# Mutating a minibinder against a Segatella copri DUF3836 protein

The target was a DUF3836 domain-containing protein from Segatella copri. Its binding site lay across a set of beta strands and neighbouring loops, with a mix of aromatic, aliphatic and charged side chains.

Target sequence: MILTAALFSYTSYSQVVMGRDITTTSKKYTAILATKGYRPYETVSGVKKFKVKFAGFNNVREEVHYDTSNDSITQVKFVFEKRTQSELEDAYFTLLKQYKQKYPKGENGDMKWEGVDMYMWHYNPSKGSKRSIYLSIDNIKHEMQVQYFSNYEEKENKKIEISSDI

Starting minibinder, 84 residues: MSRKEKLFKYQTKKGPVAKYFKINGTEEQKKAFAKLTKKYKKLIKENSDNEKKQKELIKEFLREAEKIGGLDIRNDLAIAAAVL

Predicted starting complex, target first:
């Protein structure tokens, strides 16, 4: 079992899409992006911005958010902007289908924000490591985002999740 | 501490809305968010026996936070609301 799980994890998650392992520093993550030919076009306090190809879509803004005191990544955003609403809807549903296939226990947000549609997933790529992925389209701002968060929900919500609340 | 109080504490310290203001907020926006947080922390605690009211207070908090952050915070607000 352990060998099988390790082999599966190594081959499936080390290569590509699943492997948004943001439990690292912005420096190390930036170095990985550099090996793919991406350089930040803007760095402000706590955020590095890149223009990347993501999940087959060109010209996506990747924002790497990190704690400036220890360089730890807190969040990674992929922002789809400057597109027609139809293009955004196509991207949203394309990604939704892919994420649902990969993470079958995803769910709609129960409480909708006006003009925003959202799906969210929680998963554990390794013991003690919890990730959240949010896919959203803002039909008022005309913008789509994919957001990755690391570990924040598990540490802060331990007591809350005893009752099975997310 | 009630379930909704714990959620509110998380959202105002570590959640996506709090992160937005910490990273992107002007000093005026950070001060306004802190004041708003203090107001709603008190209101939510005062309703510890009424989880439905606490949920509504958190929703009101998020709507007031939208007034502070404008269009740029809407996606983070949607994330915060989705888990209420």
């Amino acid at each position: 079992m352990i060998l099988t799980a390790a082999l599966f994890s190594y081959t499936s998650y080390s290569q590509v899409v699943m492997g948004r392992d943001i439990t690292t520093t912005s420096k190390k993550y930036t170095a990985i992006l550099a090996t793919k030919g991406y350089r930040p076009y803007e760095t402000v306090s706590g955020v590095k911005k890149f223009k990347v190809k993501f999940a087959g879509f060109n010209n996506v803004r990747e924002e790497v958010h990190y704690d400036t005191s220890n360089d730890s990544i807190t969040q990674v955003k992929f922002v789809f902007e400057k597109r027609t609403q139809s293009e955004l809807e196509d991207a949203y549903f394309t990604l939704l289908k892919q994420y649902k296939q990969k993470y079958p226990k995803g769910e709609n947000g129960d409480m909708k924000w006006e003009g925003v549609d959202m799906y969210m997933w929680h998963y554990n790529p390794s013991k003690g490591s919890k990730r959240s992925i949010y896919l959203s389209i803002d039909n008022i701002k005309h913008e789509m985002q994919v957001q990755y968060f690391s570990n924040y929900e598990e540490k802060e919500n331990k007591k809350i999740e005893i009752s099975s609340d997310i | 501490m009630s379930r909704k109080e714990k959620l509110f504490k998380y959202q105002t310290k570590k959640g996506p809305v709090a992160k937005y203001f910490k990273i992107n907020g002007t000093e005026e926006q950070k001060k306004a968010f802190a004041k708003l947080t203090k107001k709603y922390k008190k209101l939510i605690k005062e309703n510890s026996d009424n989880e439905k009211k606490q949920k509504e207070l958190i929703k009101e908090f998020l709507r007031e936070a939208e007034k502070i952050g404008g269009l740029d915070i809407r996606n983070d607000l949607a994330i915060a609301a989705a888990v209420l």

All structures and binding outcomes here were computed, not measured.

In the starting model, binder helix 5 lay against the target's strands, while helices 4 and 5 both contacted W113 in a target loop. Each mutant was built on the best design so far, which I'll call the baseline.

## 1. K55R/R74K

Compared with the baseline, K55R/R74K ranked far lower for predicted binding. Binder K55, in helix 4, had rested against target M111. R74, in helix 5, had formed a salt bridge with target D138, hydrogen bonded to the E114 backbone and leaned on I140.

The mutant could not be placed reliably. Lysine keeps the charge but lacks arginine's broad guanidinium group, so it may have been unable to reach both polar partners, though K55R could also have contributed.

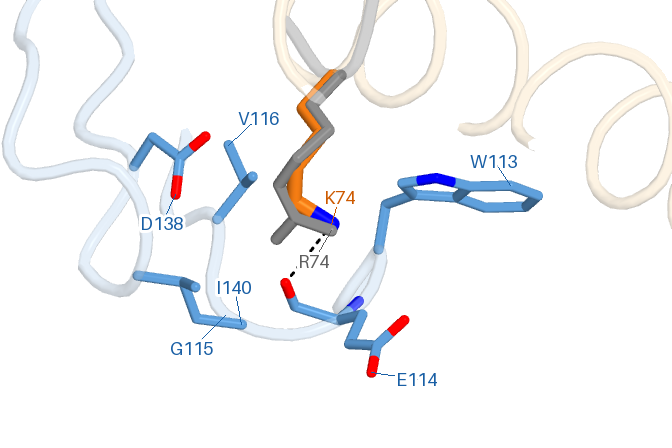
R74K, with the old side chain in gray, the new one in orange and target residues, including E114, D138 and I140, in blue. In every panel, a dashed line is a polar contact in that particular model; the discussion ignores those that don't recur across predictions.

## 2. R74F/I79L/V83Y

The predicted binding outlook for R74F/I79L/V83Y was strongly negative. All three mutations fell in binder helix 5, where I79 had nestled against target M118, Y134, Q147 and F149, and V83 had only grazed M120 and Y134. No trustworthy complex emerged. Phenylalanine cannot supply arginine's salt bridge or hydrogen bond, making R74F a plausible but unproven cause.

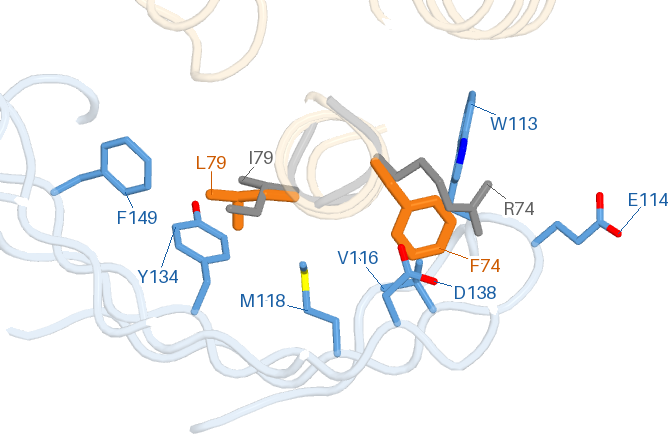
R74F/I79L overlaid on the baseline pose, near target E114, M118, Y134 and D138.

## 3. K6E/R74Y

With K6E/R74Y in place, the binder was predicted to fall far short of the baseline. Binder K6, in helix 1, had touched target I160, and the mutant's position was too uncertain to assign new contacts. Tyrosine can hydrogen bond but offers no positive charge to target D138. The charge reversal at position 6 may have added to the cost.

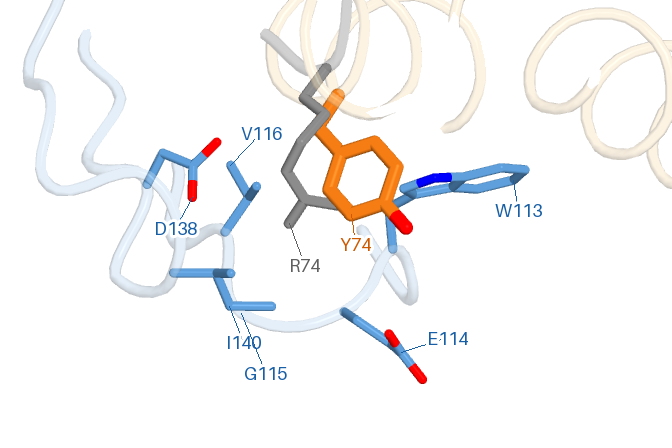
R74Y beside target E114, D138 and I140.

## 4. K19H/N75F

K19H/N75F was predicted to bind about as well as the baseline. In binder helix 2, K19 had only brushed target T74, Q75 and F149, whereas H19 hydrogen bonded to H65. In helix 5, N75 had hydrogen bonded to target S136 and touched Q145. F75 gave up that bond and spread across V116, S136 to D138 and E143 to Q145, and the binder shifted.

Position 75 apparently tolerated a hydrophobic group, but the wider contact brought no net gain. Neither mutation was kept.

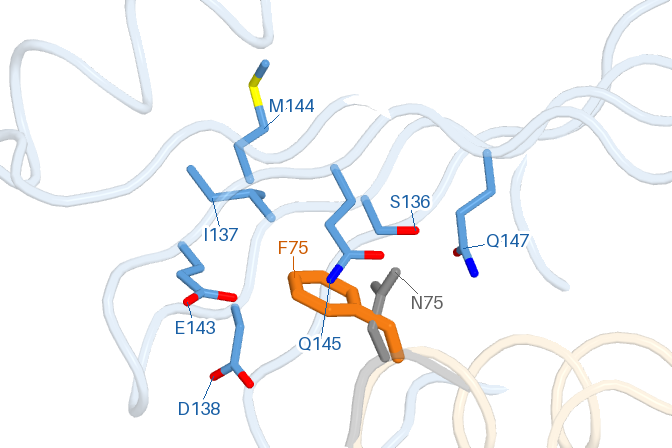
N75F among target S136, D138, E143 and Q145.

## 5. K59R/E66P/L77F

For modelled binding, K59R/E66P/L77F was a large step backward. Binder K59 had contacted target M111, while E66 and L77 both lay against target W113, with E66 also hydrogen bonding to it. The mutant had no dependable binding mode. Proline cannot make that side-chain bond and could have distorted helix 4, although its effect was not isolated.

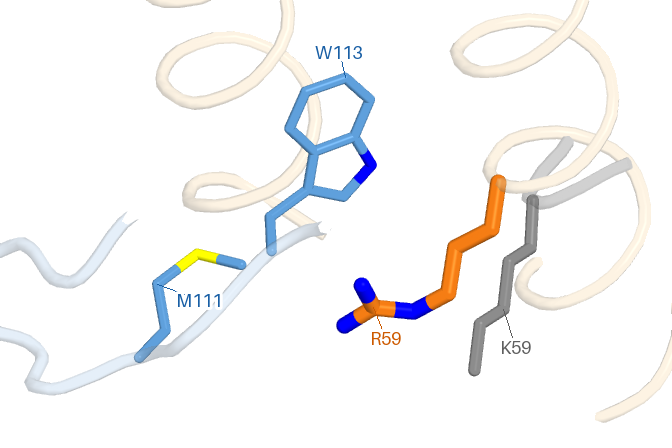
K59R near target M111 and W113.

## 6. R3S/L77F

R3S/L77F came out as probably looser than the baseline in the prediction. In binder helix 1, R3 had skimmed target D165, and S3 made no lasting contact. F77 still met target W113, as leucine had.

Elsewhere, the backbone of binder L71 and D72 gained hydrogen bonds to target K141 and binder A78 reached W113, but binder A82 lost target M120. The larger ring may have changed how helix 5 sat, though these contacts did not clearly explain the decline.

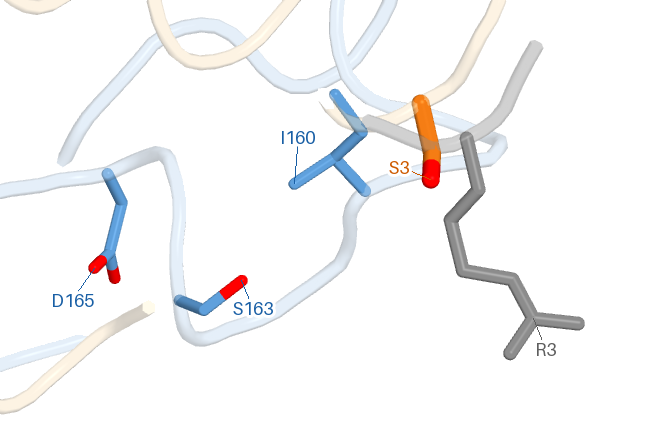
R3S near target I160, S163 and D165.

## 7. K6D/R74N/D76L

Set against the baseline, K6D/R74N/D76L ranked much lower for computed binding. Binder R74 and D76 had formed salt bridges with target D138 and K77, respectively, and binder K6 had touched I160. No credible arrangement was found for the mutant. Neutral side chains at 74 and 76 could preserve neither bridge, which plausibly left helix 5 poorly anchored.

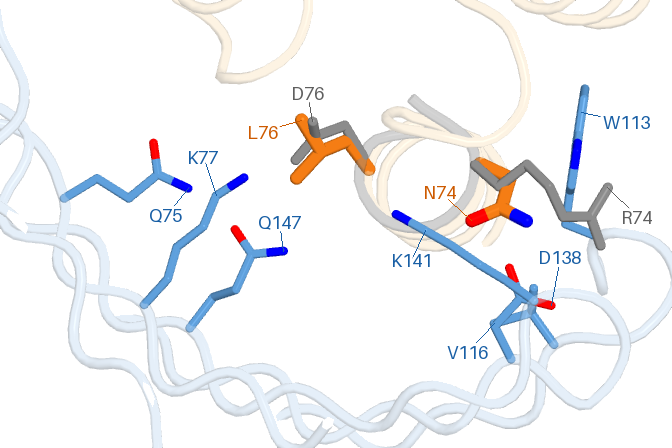
R74N/D76L overlaid on the baseline pose, near target K77, D138 and Q147.

## 8. R3Q/R63Y/R74I

The modelled outlook for R3Q/R63Y/R74I was very poor relative to the baseline. Binder R3 had been marginal to the interface, while R63, in helix 4, had lain against target W113. The new contacts could not be determined. Isoleucine might suit target I140, but it has nothing polar for D138 or the E114 backbone, so losing R74 was again a reasonable suspect.

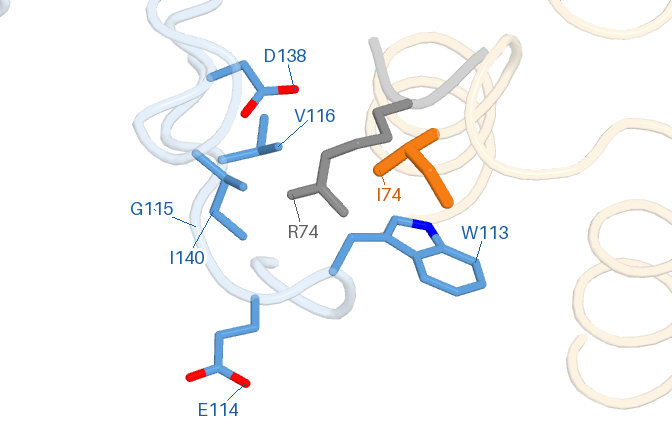
R74I beside target E114, D138 and I140.

## 9. L62F/I79T

Carrying L62F/I79T, the binder outperformed the baseline in predicted binding. In helix 4, F62 kept leucine's contact with target W113. In helix 5, T79 stayed against target Y134 and traded isoleucine's wider packing for a hydrogen bond to Q147.

Binder R3 and Y10 also picked up target S164 and N157, while binder P16, D72 and A81 lost their respective interactions with F149, K141 and W113. Either aromatic packing or the new hydrogen bonds might have helped. This mutant became the baseline.

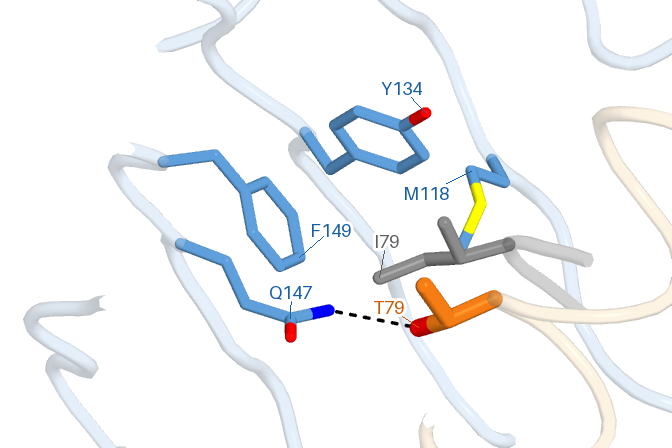
I79T among target M118, Y134, Q147 and F149.

## 10. R3K/E66R

In terms of predicted binding, R3K/E66R was a major setback. In the new baseline, binder R3 had touched target S164 and formed a salt bridge with D165, and E66 still hydrogen bonded to target W113. The mutant's placement was unresolved. Glutamate can accept a hydrogen bond from tryptophan's ring NH whereas arginine's side chain cannot, which may account for part of the loss.

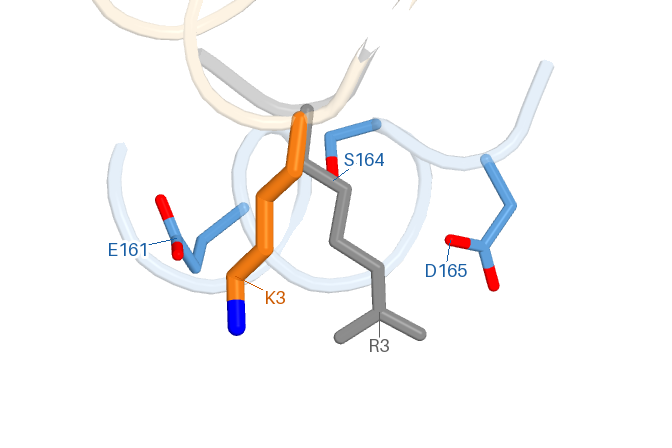
R3K overlaid on the baseline pose, near target E161, S164 and D165.

## 11. M1V/S2P/L77K

M1V/S2P/L77K was expected to be a much poorer binder than the baseline. The binder's first two residues had contributed little contact, whereas L77 had pressed against target W113. No convincing complex was obtained. Putting a charge where leucine had met the indole ring seemed the likeliest problem.

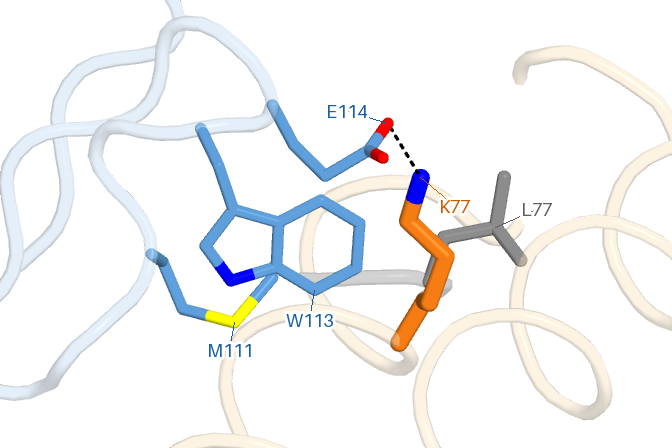
L77K near target M111, W113 and E114.

## 12. S2D/R74N

The prediction flagged S2D/R74N as probably far looser than the baseline. Binder S2 had scarcely reached target S164, and the mutant gave no reliable contacts to inspect. With so peripheral a partner mutation, suspicion fell mainly on R74N: asparagine is uncharged and probably too short to span target E114 and D138.

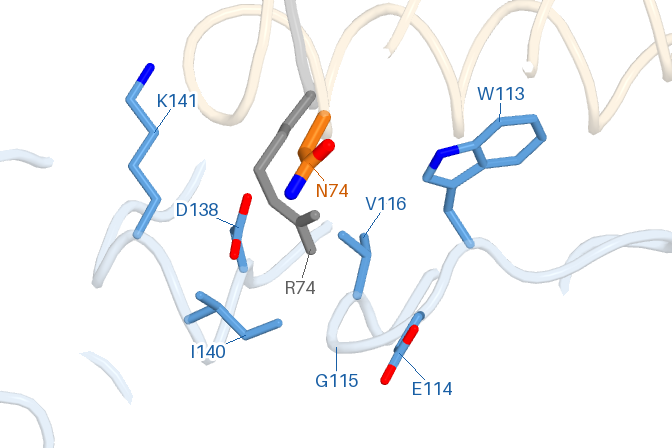
R74N beside target E114, D138, I140 and K141.

## 13. L77F/A78G/L84N

Next to the baseline, L77F/A78G/L84N ranked far lower for predicted binding. Binder L77, A78 and the terminal L84 had contacted target W113, V116 and M111, respectively. The mutant adopted a different pose in which none of the replacements held a consistent contact. Glycine may have destabilized helix 5, and both it and asparagine removed nonpolar surface.

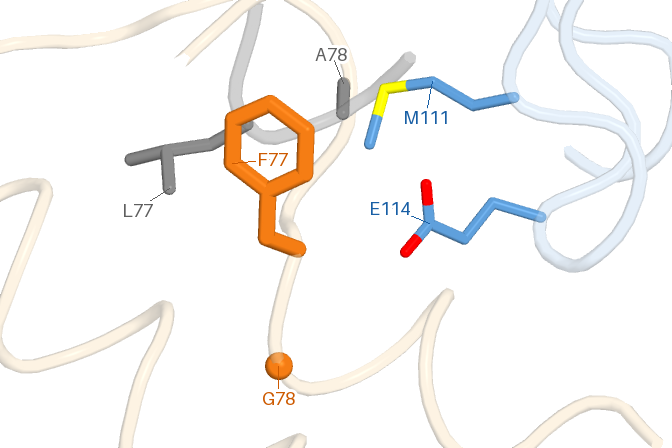
A78G/L77F near target M111 and E114, with the earlier binder overlaid on the mutant's pose.

## 14. L71P/N75I

For computed binding, L71P/N75I was an improvement over the baseline. In the binder loop before helix 5, L71 had only grazed target I140 and K141, whereas P71 settled against K141. N75 had contacted target Q145, and I75 extended that to S136 and D138.

Binder D72 regained its salt bridge to K141 and A81 met target K112 and W113, while binder K59 lost M111. Proline may have stiffened the loop, and isoleucine may have fitted the strand surface more closely. Both were carried forward.

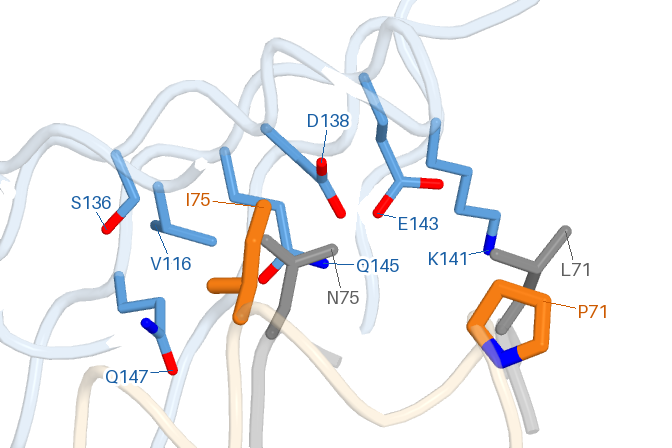
N75I/L71P among target S136, D138, K141 and Q145.

## 15. F62L/A65L/T79I

The predicted binding outlook for F62L/A65L/T79I was positive. Two of these mutations restored starting residues. Binder L62 contacted target W113 as F62 had. I79 gave up threonine's hydrogen bond to target Q147 and its contact with F149, and lay against M118, Y134 and Q147. Binder P16 recovered F149, and binder K19 moved its hydrogen bond from target Q75 to the G46 backbone.

Position 65, in helix 4, had no persistent target contact before or after, so any benefit from leucine was presumably indirect, perhaps through packing within the binder. This mutant became the baseline, so F62 and T79 were not required in this background.

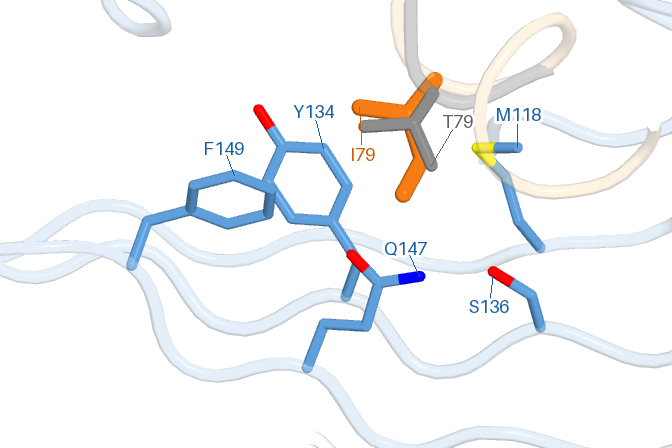
T79I among target M118, Y134, Q147 and F149.

## 16. L7V/I23V/L77Q

With L7V/I23V/L77Q, the binder was predicted to underperform the baseline by a wide margin. Binder L7, in helix 1, had not engaged the target, but I23, in helix 2, had touched target V44 and V47, and L77 had met W113. The mutant could not be positioned with confidence. Trimming two hydrophobic side chains and making a third polar may have weakened both fold and interface, and the mutations were dropped.

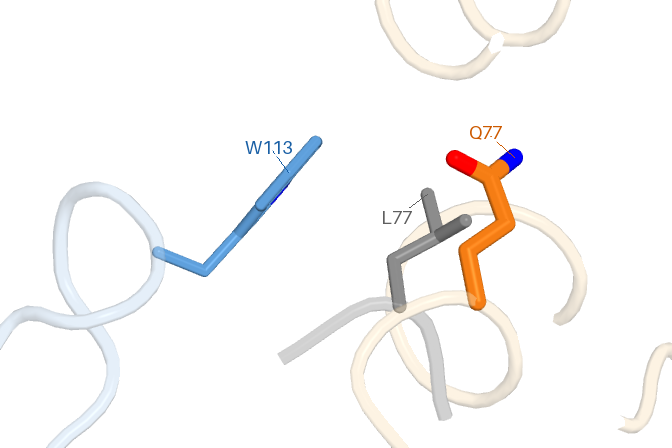
L77Q overlaid on the baseline pose, beside target W113.

## The resulting design

Mutant 15 was the best overall and ranked far above the start for predicted binding, with a confidently modelled interface. Its net mutations were A65L/L71P/N75I.

Final sequence: MSRKEKLFKYQTKKGPVAKYFKINGTEEQKKAFAKLTKKYKKLIKENSDNEKKQKELIKEFLRELEKIGGPDIRIDLAIAAAVL

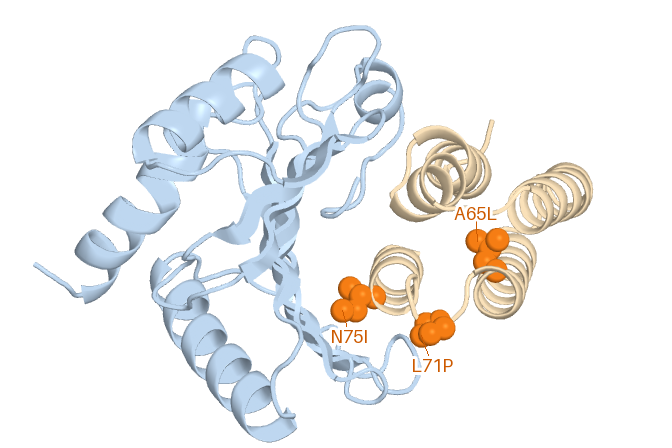
The whole final complex, with the target in pale blue, the binder in pale orange and side chains that differ from the start as orange spheres.

## What this target wants from a binder

The predictions favored a helix with nonpolar side chains against the strands and charged anchors nearby. Binder R74 paired with target D138 and the E114 backbone, binder D76 with K77, and binder D72 with K141. Every mutant lacking R74 fared far worse, even with lysine there, although each carried other mutations too.

Around target W113, the favored arrangement was binder L77, the hydrogen bond acceptor E66, R63, leucine or phenylalanine at 62, and small alanines at 78 and 81. On the strands, the best model used binder I75 and I79, with I23 against target V44 and V47, and threonine was also workable at 79. Binder P71 and L65 arrived in improved mutants but were never tested alone.

The predictions argued against replacing R74, putting proline or arginine at 66 or glycine at 78, and swapping L77 for an aromatic, charged or polar residue. Each of those warnings was inferred from combined mutations.